# Mutating a minibinder against a PemK/MazF family toxin

The target was a type II toxin-antitoxin system PemK/MazF family toxin from Actinomycetes.

Target sequence: MTEIRPWQVWKVWFPYREDPTQGKYRRVIIKEVQSNDCVVIYVTSKIKKNWFPDFVLLKDWGDEGFECASAARCRRLLKIPKTALRDYQGELSPYDRLELQMRYQL

Starting binder sequence: NIPDELVEKGKKMSPEELLDEKDSSMEFLRKKGKYSGEEIFMVADRILDIAFEKSSSKEQLIIISAMDEVEDEMDNQ

The predicted pose of the binder on its target:
Amino acid sequence: MTEIRPWQVWKVWFPYREDPTQGKYRRVIIKEVQSNDCVVIYVTSKIKKNWFPDFVLLKDWGDEGFECASAARCRRLLKIPKTALRDYQGELSPYDRLELQMRYQL
Amino acid sequence: NIPDELVEKGKKMSPEELLDEKDSSMEFLRKKGKYSGEEIFMVADRILDIAFEKSSSKEQLIIISAMDEVEDEMDNQ
């Protein structure tokens, strides 16, 4: 079993509020592991425009467990229960990790 | 850049109220006709950022869904 550690990429199931039998998988980046929760970085595949100042394209997304080109929204830290983390997908490359740490002090 | 008055107003609003404020602000700015798409989406993003900072874990689903919608709409501009 993979222990949850910072900079790993995990798949999370987010049920829709209006129909919890339906939902959406999202991939997230682990920032911090707490007793019952993780703080995770919001990730988006909507990358055609990067008007937001906290937007960082993930250069090595294909080696990190993402299905498509993706970007981190570095000001968007979610608090997710550990039980909502479904599947380990990978971990950020040294390059992408350094970009987030240096540019946004993550 | 997002005006400071929006931040101060947002500090007194619930996450649900901020979602309504996002929609109202975008509509208002569009009606004025003098703001770029980038400016309008930056305002929406900042309102969502404030709502996100105030949300409980129960409220995160609403905020995440709204973030996804804004980003999808922006990507299609």
């Amino acid at each position: 079993m993979t222990e949850i550690r910072p900079w790993q990429v995990w798949k999370v199931w987010f049920p829709y509020r209006e129909d919890p039998t339906q939902g959406k998988y999202r991939r997230v980046i682990i920032k911090e592991v707490q007793s019952n929760d993780c703080v995770v970085i919001y990730v988006t595949s909507k990358i055609k425009k990067n008007w937001f100042p906290d937007f960082v394209l993930l250069k090595d997304w294909g080696d990190e467990g993402f299905e498509c080109a993706s970007a981190a929204r570095c000001r968007r830290l979610l608090k997710i229960p550990k039980t909502a983390l479904r599947d380990y997908q990978g971990e950020l490359s040294p390059y992408d990790r350094l970009e987030l740490q240096m540019r946004y002090q993550l | 850049n997002i005006p400071d008055e929006l931040v101060e107003k947002g500090k007194k609003m619930s996450p649900e109220e901020l979602l309504d404020e996002k929609d109202s602000s975008m509509e208002f700015l569009r009606k004025k006709g003098k703001y770029s798409g980038e400016e309008i989406f930056m305002v929406a993003d900042r309102i969502l950022d404030i709502a996100f900072e105030k949300s409980s874990s129960k409220e995160q689903l609403i905020i995440i869904s709204a973030m996804d919608e804004v980003e999808d709409e922006m990507d299609n501009q």

Every structure and every judgment of binding below came from computation, and none was measured by experiment.

## Round 1: D45H and D49W

The binder's Asp45 and Asp49 sat on helix 3. Asp45 touched target Phe52 and formed salt bridges with Arg73 and Arg76, while Asp49 paired with target Arg75 and Arg76.

Taken as a whole, the D45H/D49W variant was predicted to bind less tightly than the running best, here the starting design. It could not be placed reliably on the target. Removing both acids probably left the arginine cluster short of counter-charge.

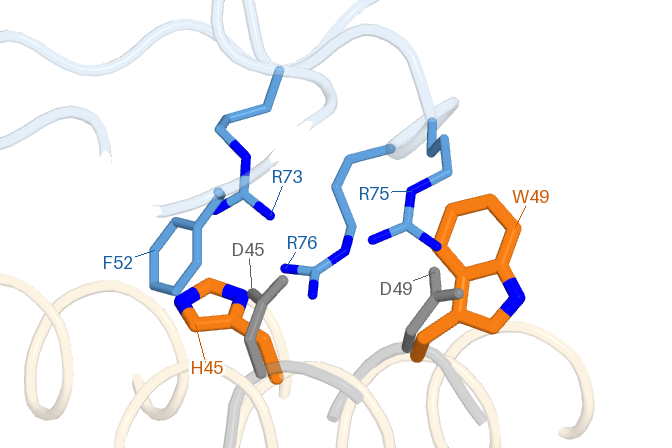
D45H and D49W laid onto the earlier pose, with old side chains gray, new ones orange, and target Phe52, Arg73, Arg75 and Arg76 blue. Here and below, any dashes link polar atoms that lie close in one sampled model; a bond that most other predictions lack is treated as absent in the text.

## Round 2: F41A and D68E

The binder was altered at Phe41, which rested against target Trp51 from helix 3, and at Asp68, which paired with target Lys24 and Arg26 from helix 4. Its modelled grip tightened, and both mutations were carried forward.

Ala41 touched target Phe52. Glu68 kept the salt bridges and also lay against target Arg26 and Lys46, while binder Leu19 and Asp20 reached target Arg17. Glutamate's extra length may have helped, but neither mutation was tested alone.

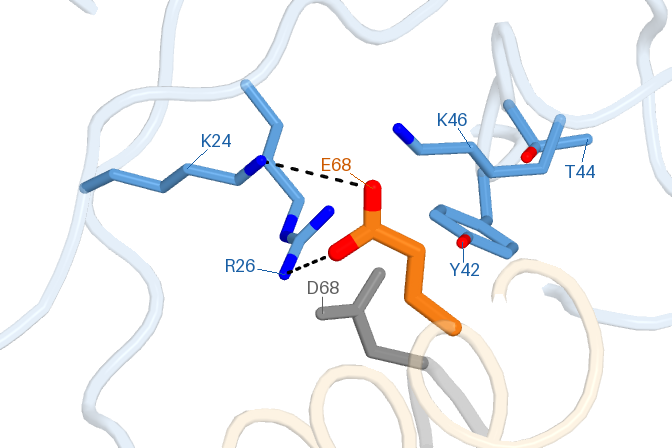
D68E among target Lys24, Arg26, Tyr42, Thr44 and Lys46.

## Round 3: S65L

Ser65, on binder helix 4, hydrogen-bonded to the backbone of target Pro15. Frankly, the S65L mutant looked like a large step backward in predicted binding, and no dependable pose emerged. Leucine has no hydroxyl to make that bond, and it was probably too bulky so close to the target backbone.

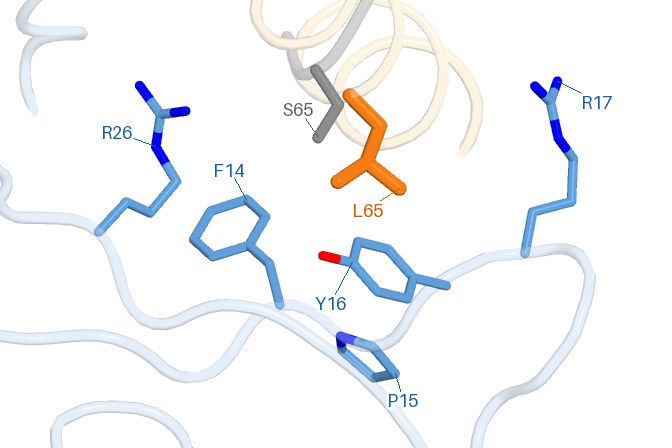
S65L beside target Phe14, Pro15, Tyr16 and Arg17.

## Round 4: M74F

Met74, near the end of binder helix 4, lay against target Trp51 and Phe52. Set against the running best, M74F underperformed in the prediction.

Phe74 kept the Trp51 contact and made a backbone hydrogen bond to target Lys49, but left target Phe52. Neighbouring binder Asp75 lost hydrogen bonds to the backbone of target Ile47 and Lys49. A rigid ring may have fitted this loop less well than flexible methionine.

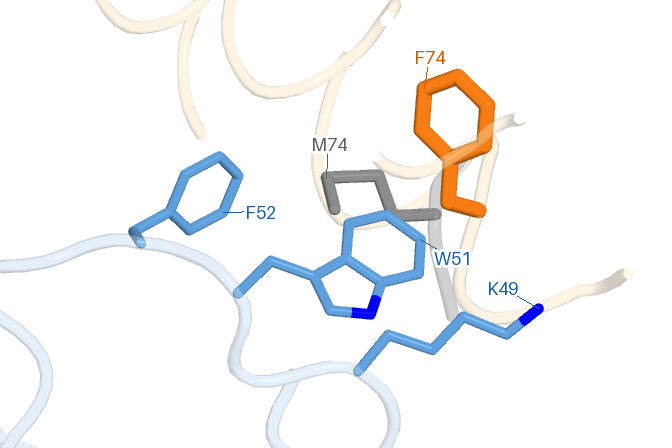
M74F with target Lys49, Trp51 and Phe52.

## Round 5: E68D and E71D

These mutations shortened two acids on binder helix 4. Glu68 had paired with target Lys24 and Arg26. Glu71 had hydrogen-bonded to target Tyr42 and Thr44, paired with Arg73 and touched Lys46 and Phe52.

Together they rendered the binder far less potent in predicted binding, with no trustworthy placement. Because the starting design had accommodated Asp68, suspicion fell on Asp71, perhaps too short to fill its site while still carrying a charge there.

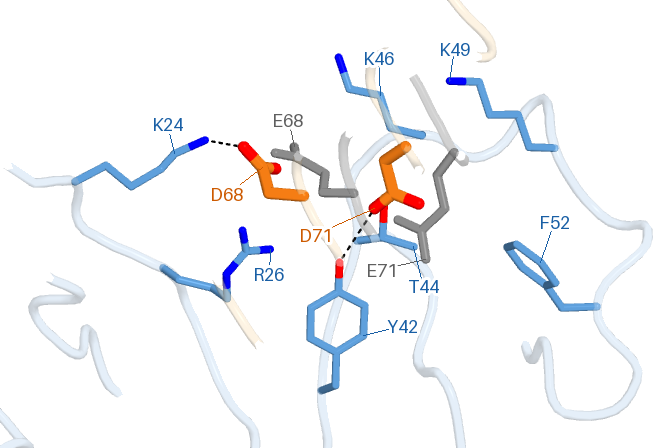
E68D and E71D near target Lys24, Arg26, Tyr42 and Thr44.

## Round 6: D75W

Binder Asp75, at the tip of helix 4, touched target Lys46 and Lys48 and hydrogen-bonded to the backbone of Ile47, Lys48 and Lys49. The computed effect of D75W was weaker binding.

Trp75 still touched those lysines, but the hydrogen bonds disappeared. A carboxylate can accept bonds from backbone amides, a role that an indole ring probably could not take over.

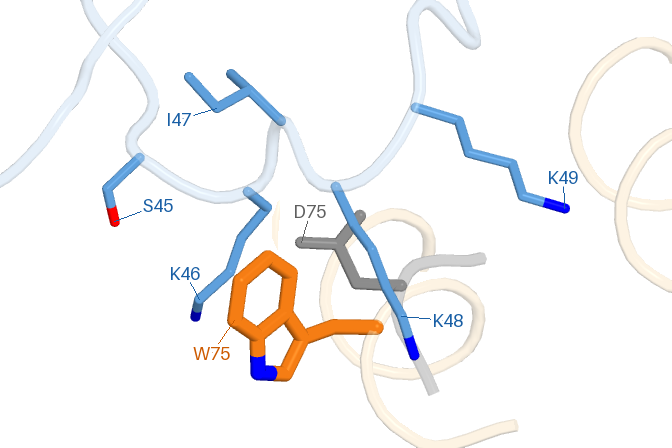
D75W beside the target loop from Ser45 to Lys49.

## Round 7: F52H

The binder's own Phe52, on helix 3, sat against target Leu77 and Leu78. Taken alone, the F52H variant was expected to bind less tightly than the running best.

His52 touched target Arg76 and Leu78 and hydrogen-bonded to the Leu77 backbone. That bond apparently did not repay the loss of a larger, greasier ring on this hydrophobic patch.

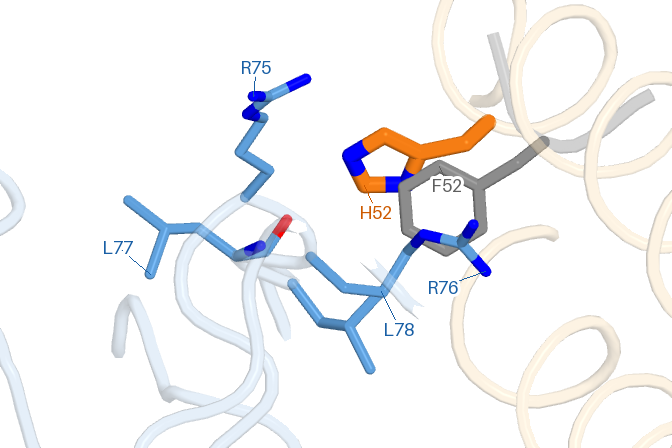
Binder F52H with target Arg75, Arg76, Leu77 and Leu78.

## Round 8: D45E and I64Y

The binder was changed at Asp45, partner to target Arg73 and Arg76, and at Ile64, which nestled against target Phe14, Tyr42, Arg76 and Leu78 from helix 4. Its predicted hold loosened.

Glu45 preserved the aspartate's contacts. Tyr64 exchanged target Arg76 for Arg26, against which binder Glu68 stopped packing. Crowding by the tyrosine was a plausible cause, although the longer acid could have contributed.

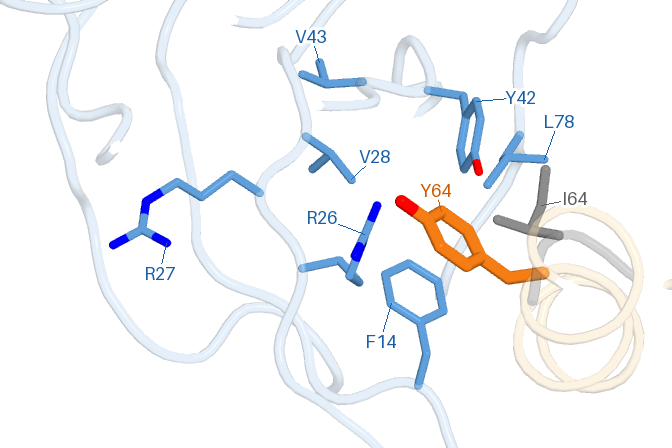
I64Y among target Phe14, Arg26, Tyr42 and Leu78.

## Round 9: L19R and D20A

On binder helix 2, Leu19 leaned on target Arg17 and Asp20 formed a salt bridge with it. The L19R/D20A mutant looked like a major setback in modelled binding, and its position on the target was uncertain. Removing an acid while adding a positive charge probably turned attraction to Arg17 into repulsion.

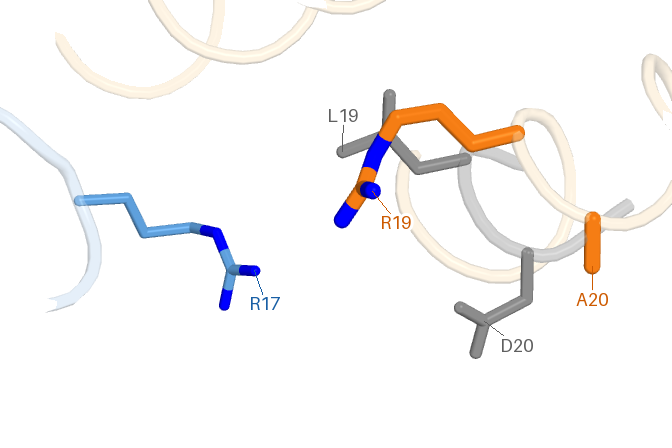
L19R and D20A beside target Arg17.

## Round 10: E38V and L61Y

Binder Glu38, on helix 3, touched target Trp51, and binder Leu61, on helix 4, touched target Phe14 and Pro15. In computed binding, the E38V/L61Y pair fell short of the running best.

Val38 made no lasting contact, while Tyr61 kept the leucine's partners. Binder Asp20 also lost its salt bridge to target Arg17. Either the missing Trp51 contact or a shift caused by the larger ring could have been responsible.

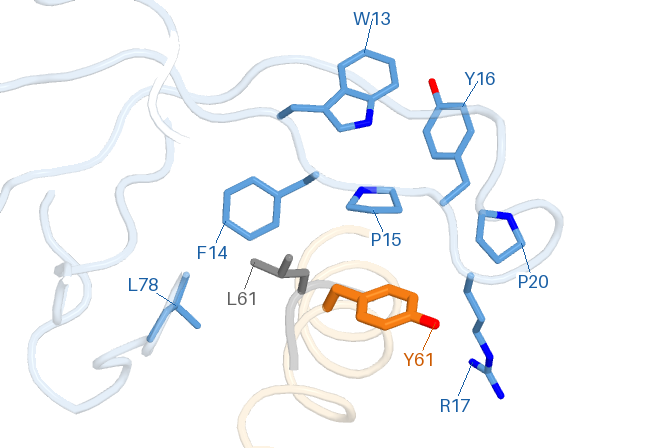
L61Y near target Phe14, Pro15, Arg17 and Leu78.

## Round 11: E71L

Binder Glu71 made polar bonds to target Tyr42, Thr44 and Arg73, and also touched Lys46 and Phe52. E71L rendered the binder more potent in predicted binding and joined the running best.

Leu71 settled against target Lys46, Trp51 and Phe52, while binder Glu68 took over hydrogen bonding to target Tyr42. Binder Glu16 and Glu38 gained salt bridges to target Arg17 and Lys49, respectively. These aromatic surroundings likely suited a hydrocarbon, which avoids the cost of stripping water from a charge.

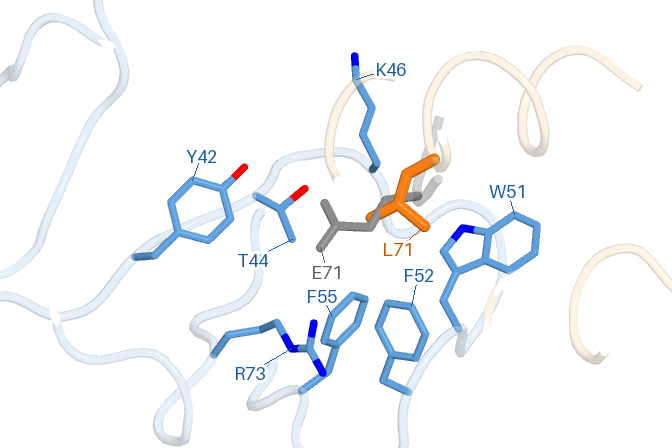
E71L among target Tyr42, Lys46, Trp51, Phe52 and Arg73.

## Round 12: E68D and E69M

Binder Glu68 now paired with target Arg26 and hydrogen-bonded to Tyr42 and Thr44, while binder Glu69 lay near the similarly charged target Glu18. The expected effect of E68D with E69M was that binding weakened.

Asp68 kept those polar bonds but no longer packed against Tyr42, and Met69 touched target Tyr16. Relieving charge repulsion would ordinarily help, so the contacts gave no clear explanation.

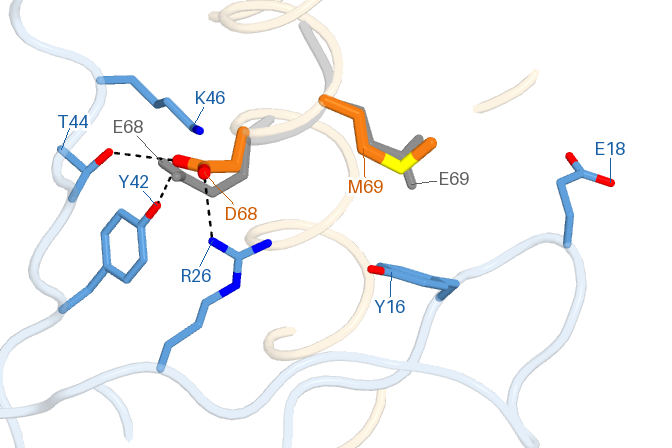
E68D and E69M with target Tyr16, Glu18, Arg26 and Tyr42.

## Round 13: S65Y

Binder Ser65 still held the backbone of target Pro15 through a hydrogen bond. On its own, S65Y was predicted to bind far less tightly than the running best.

Tyr65 also bonded to Pro15 and added contact with target Tyr16, yet binder Leu19, Asp20 and Asp23 all lost target Arg17. Together with the leucine result, this suggested a size limit: bulk here may have pushed helix 2 away from the target.

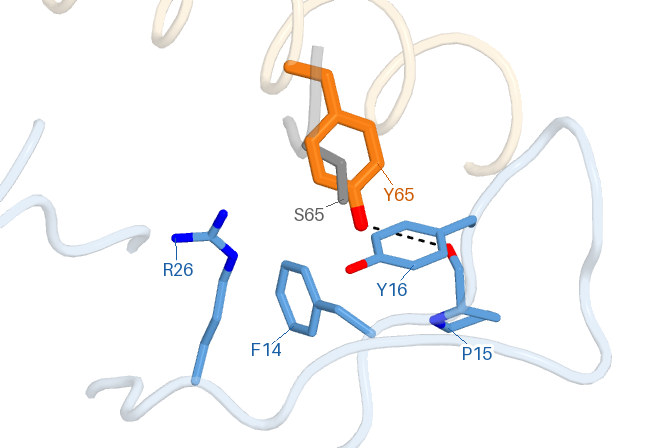
S65Y beside target Phe14, Pro15, Tyr16 and Arg26.

## Round 14: A41I

The binder was altered by A41I, enlarging an alanine that now touched target Trp51 and Phe52. Its modelled grip stayed about as it was, and alanine was retained. Ile41 met the same aromatic residues, so the extra bulk seemed tolerated without adding much.

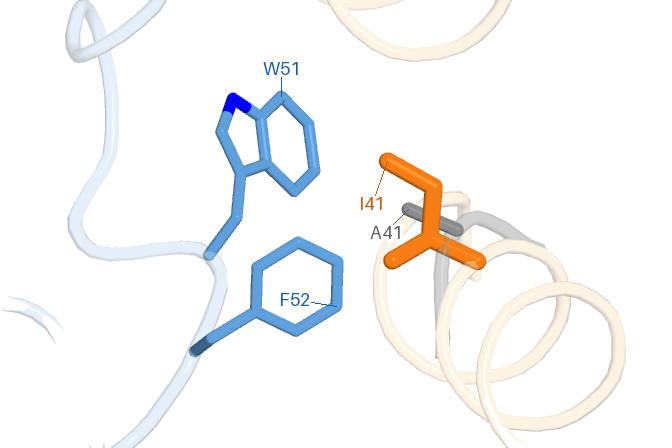
A41I with target Trp51 and Phe52.

## Round 15: S57W and L71W

Ser57, early in binder helix 4, only grazed target Lys79, whereas binder Leu71 sat against target Lys46, Trp51 and Phe52. In the prediction, the S57W/L71W mutant looked like a wash, and neither mutation was kept.

Trp57 reached target Ile80, Pro81 and Ala84, and Trp71 added target Arg73 to the leucine's partners. Losses elsewhere, including binder Asp75's hydrogen bond to target Trp51, may have offset the added surface.

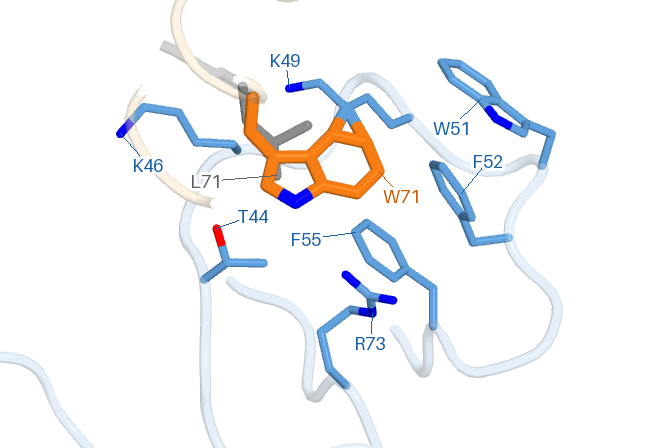
L71W among target Lys46, Trp51, Phe52 and Arg73.

## Round 16: E16K and M67E

Binder Glu16, on helix 2, paired with target Arg17, and binder Met67, on helix 4, touched target Phe52. In predicted binding, E16K with M67E outperformed the running best and replaced it.

Lys16 had no stable partner, but Glu67 formed salt bridges with target Arg73 and Arg76. Binder Leu71 also gained contact with target Thr44 and Phe55. An acid facing the arginine cluster was the likelier benefit, though the mutations were never separated.

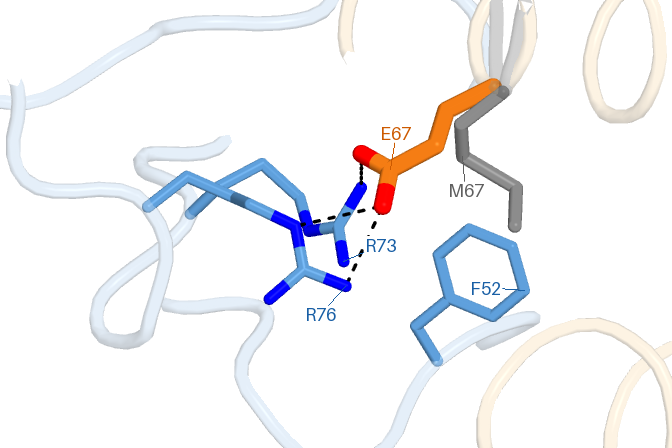
M67E near target Phe52, Arg73 and Arg76.

## Round 17: D72E

Asp72, on binder helix 4, lay against target Lys46 and formed a salt bridge with it. D72E left the binder neither more nor less potent in computed binding, so the running best stood. Glu72 touched Lys46 without the salt bridge, suggesting that this charge pair contributed little.

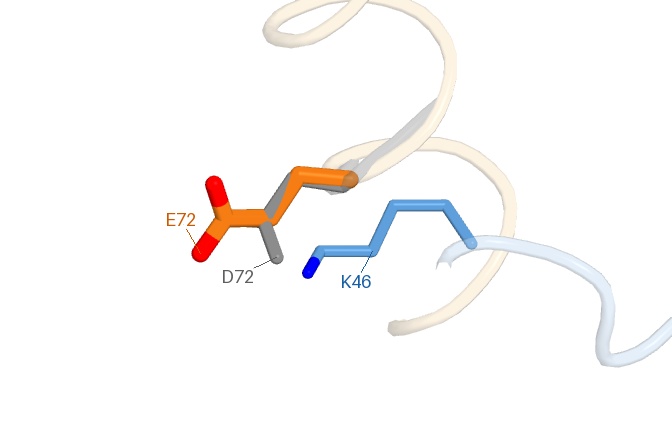
D72E beside target Lys46.

## Round 18: D45N and D72E

Binder Asp45 now touched target Phe52 and paired with Arg73 and Arg75, while binder Asp72 paired with target Lys46. The predicted effect of D45N with D72E was stronger binding, and both were carried forward.

Asn45 and Glu72 kept the packing but gave up the salt bridges. Binder Ala66 reached target Arg17, and binder Glu67 reached target Phe52. Since D72E alone had been neutral, the gain pointed to D45N, at least in this combination. With Glu67 already serving the arginines, a neutral amide may have eased crowding among the binder's acids.

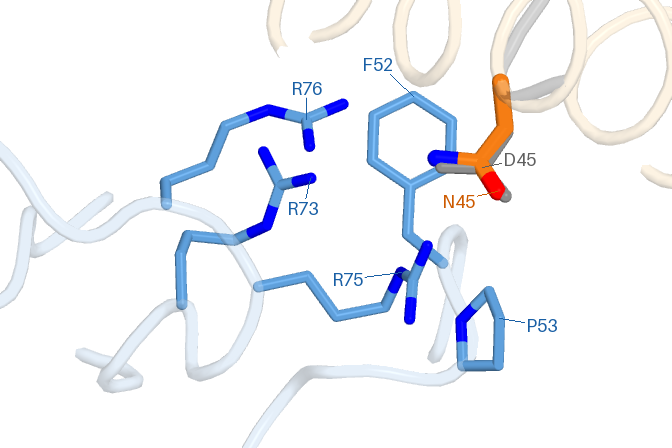
D45N with target Phe52, Pro53, Arg73, Arg75 and Arg76.

## Round 19: I64M

Binder Ile64 rested against target Phe14, Tyr42 and Arg76. Taken alone, the I64M variant was predicted to bind about as tightly as the running best, and isoleucine stayed.

Met64 kept those partners and added target Leu78, while binder Ala66 lost target Arg17. The site seemed to accept either medium-sized hydrophobic side chain.

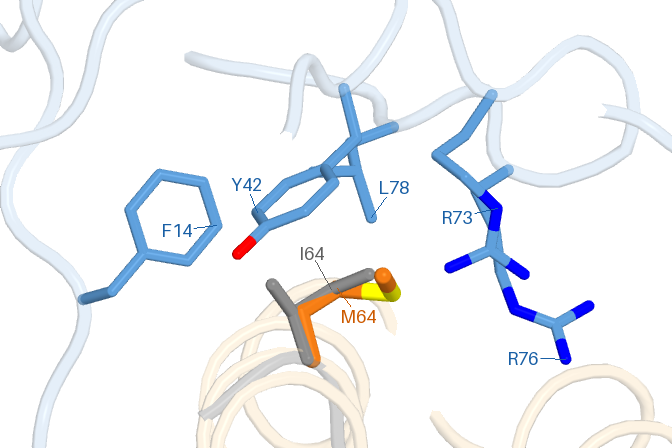
I64M among target Phe14, Tyr42, Arg76 and Leu78.

## The resulting design

The best design overall came from round 18 and carried E16K, F41A, D45N, M67E, D68E, E71L and D72E. Its predicted binding was far better than that of the starting design, and its interface was modelled with confidence.

Final binder sequence: NIPDELVEKGKKMSPKELLDEKDSSMEFLRKKGKYSGEEIAMVANRILDIAFEKSSSKEQLIIISAEEEVLEEMDNQ

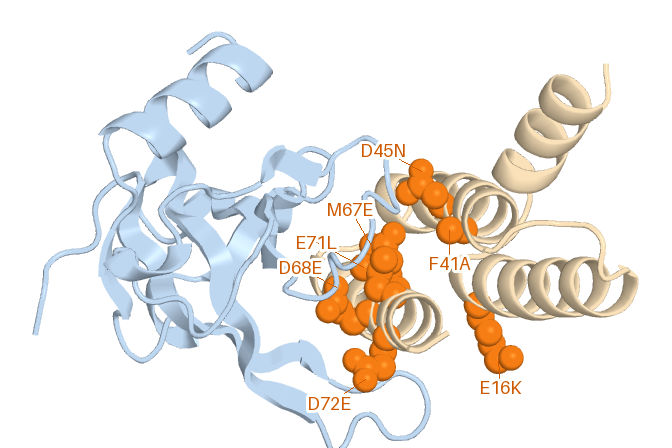
The final complex, with the target pale blue, the binder pale orange and side chains that differ from the start as orange spheres.

## What this target wants from a binder

The predictions favored hydrophobic anchors, mostly along binder helix 4: leucine at 61 against target Phe14, isoleucine or methionine at 64 against target Phe14 and Tyr42, leucine at 71 against target Trp51, Phe52 and Phe55, and methionine at 74 beside target Trp51. On helix 3, binder Phe52 suited target Leu77 and Leu78.

Around these anchors, they favored well-placed acids. Binder Asp20 and Asp23 met target Arg17, binder Asp49 and Glu67 served the target's Arg73, Arg75 and Arg76 cluster, and binder Glu68 engaged target Arg26, Tyr42 and Thr44. Binder Asp75 and the small Ser65 held target backbone. Once Glu67 was present, neutral asparagine was preferred at binder position 45.

The predictions argued most strongly against bulk at binder position 65, shortening the acids at 68 and 71 together, and making the patch facing target Arg17 more positive. They also disfavored histidine at binder position 52, phenylalanine at 74 and tryptophan at 75. Matching a side chain's size and polarity to its surroundings appeared to matter more than adding contacts or keeping every salt bridge.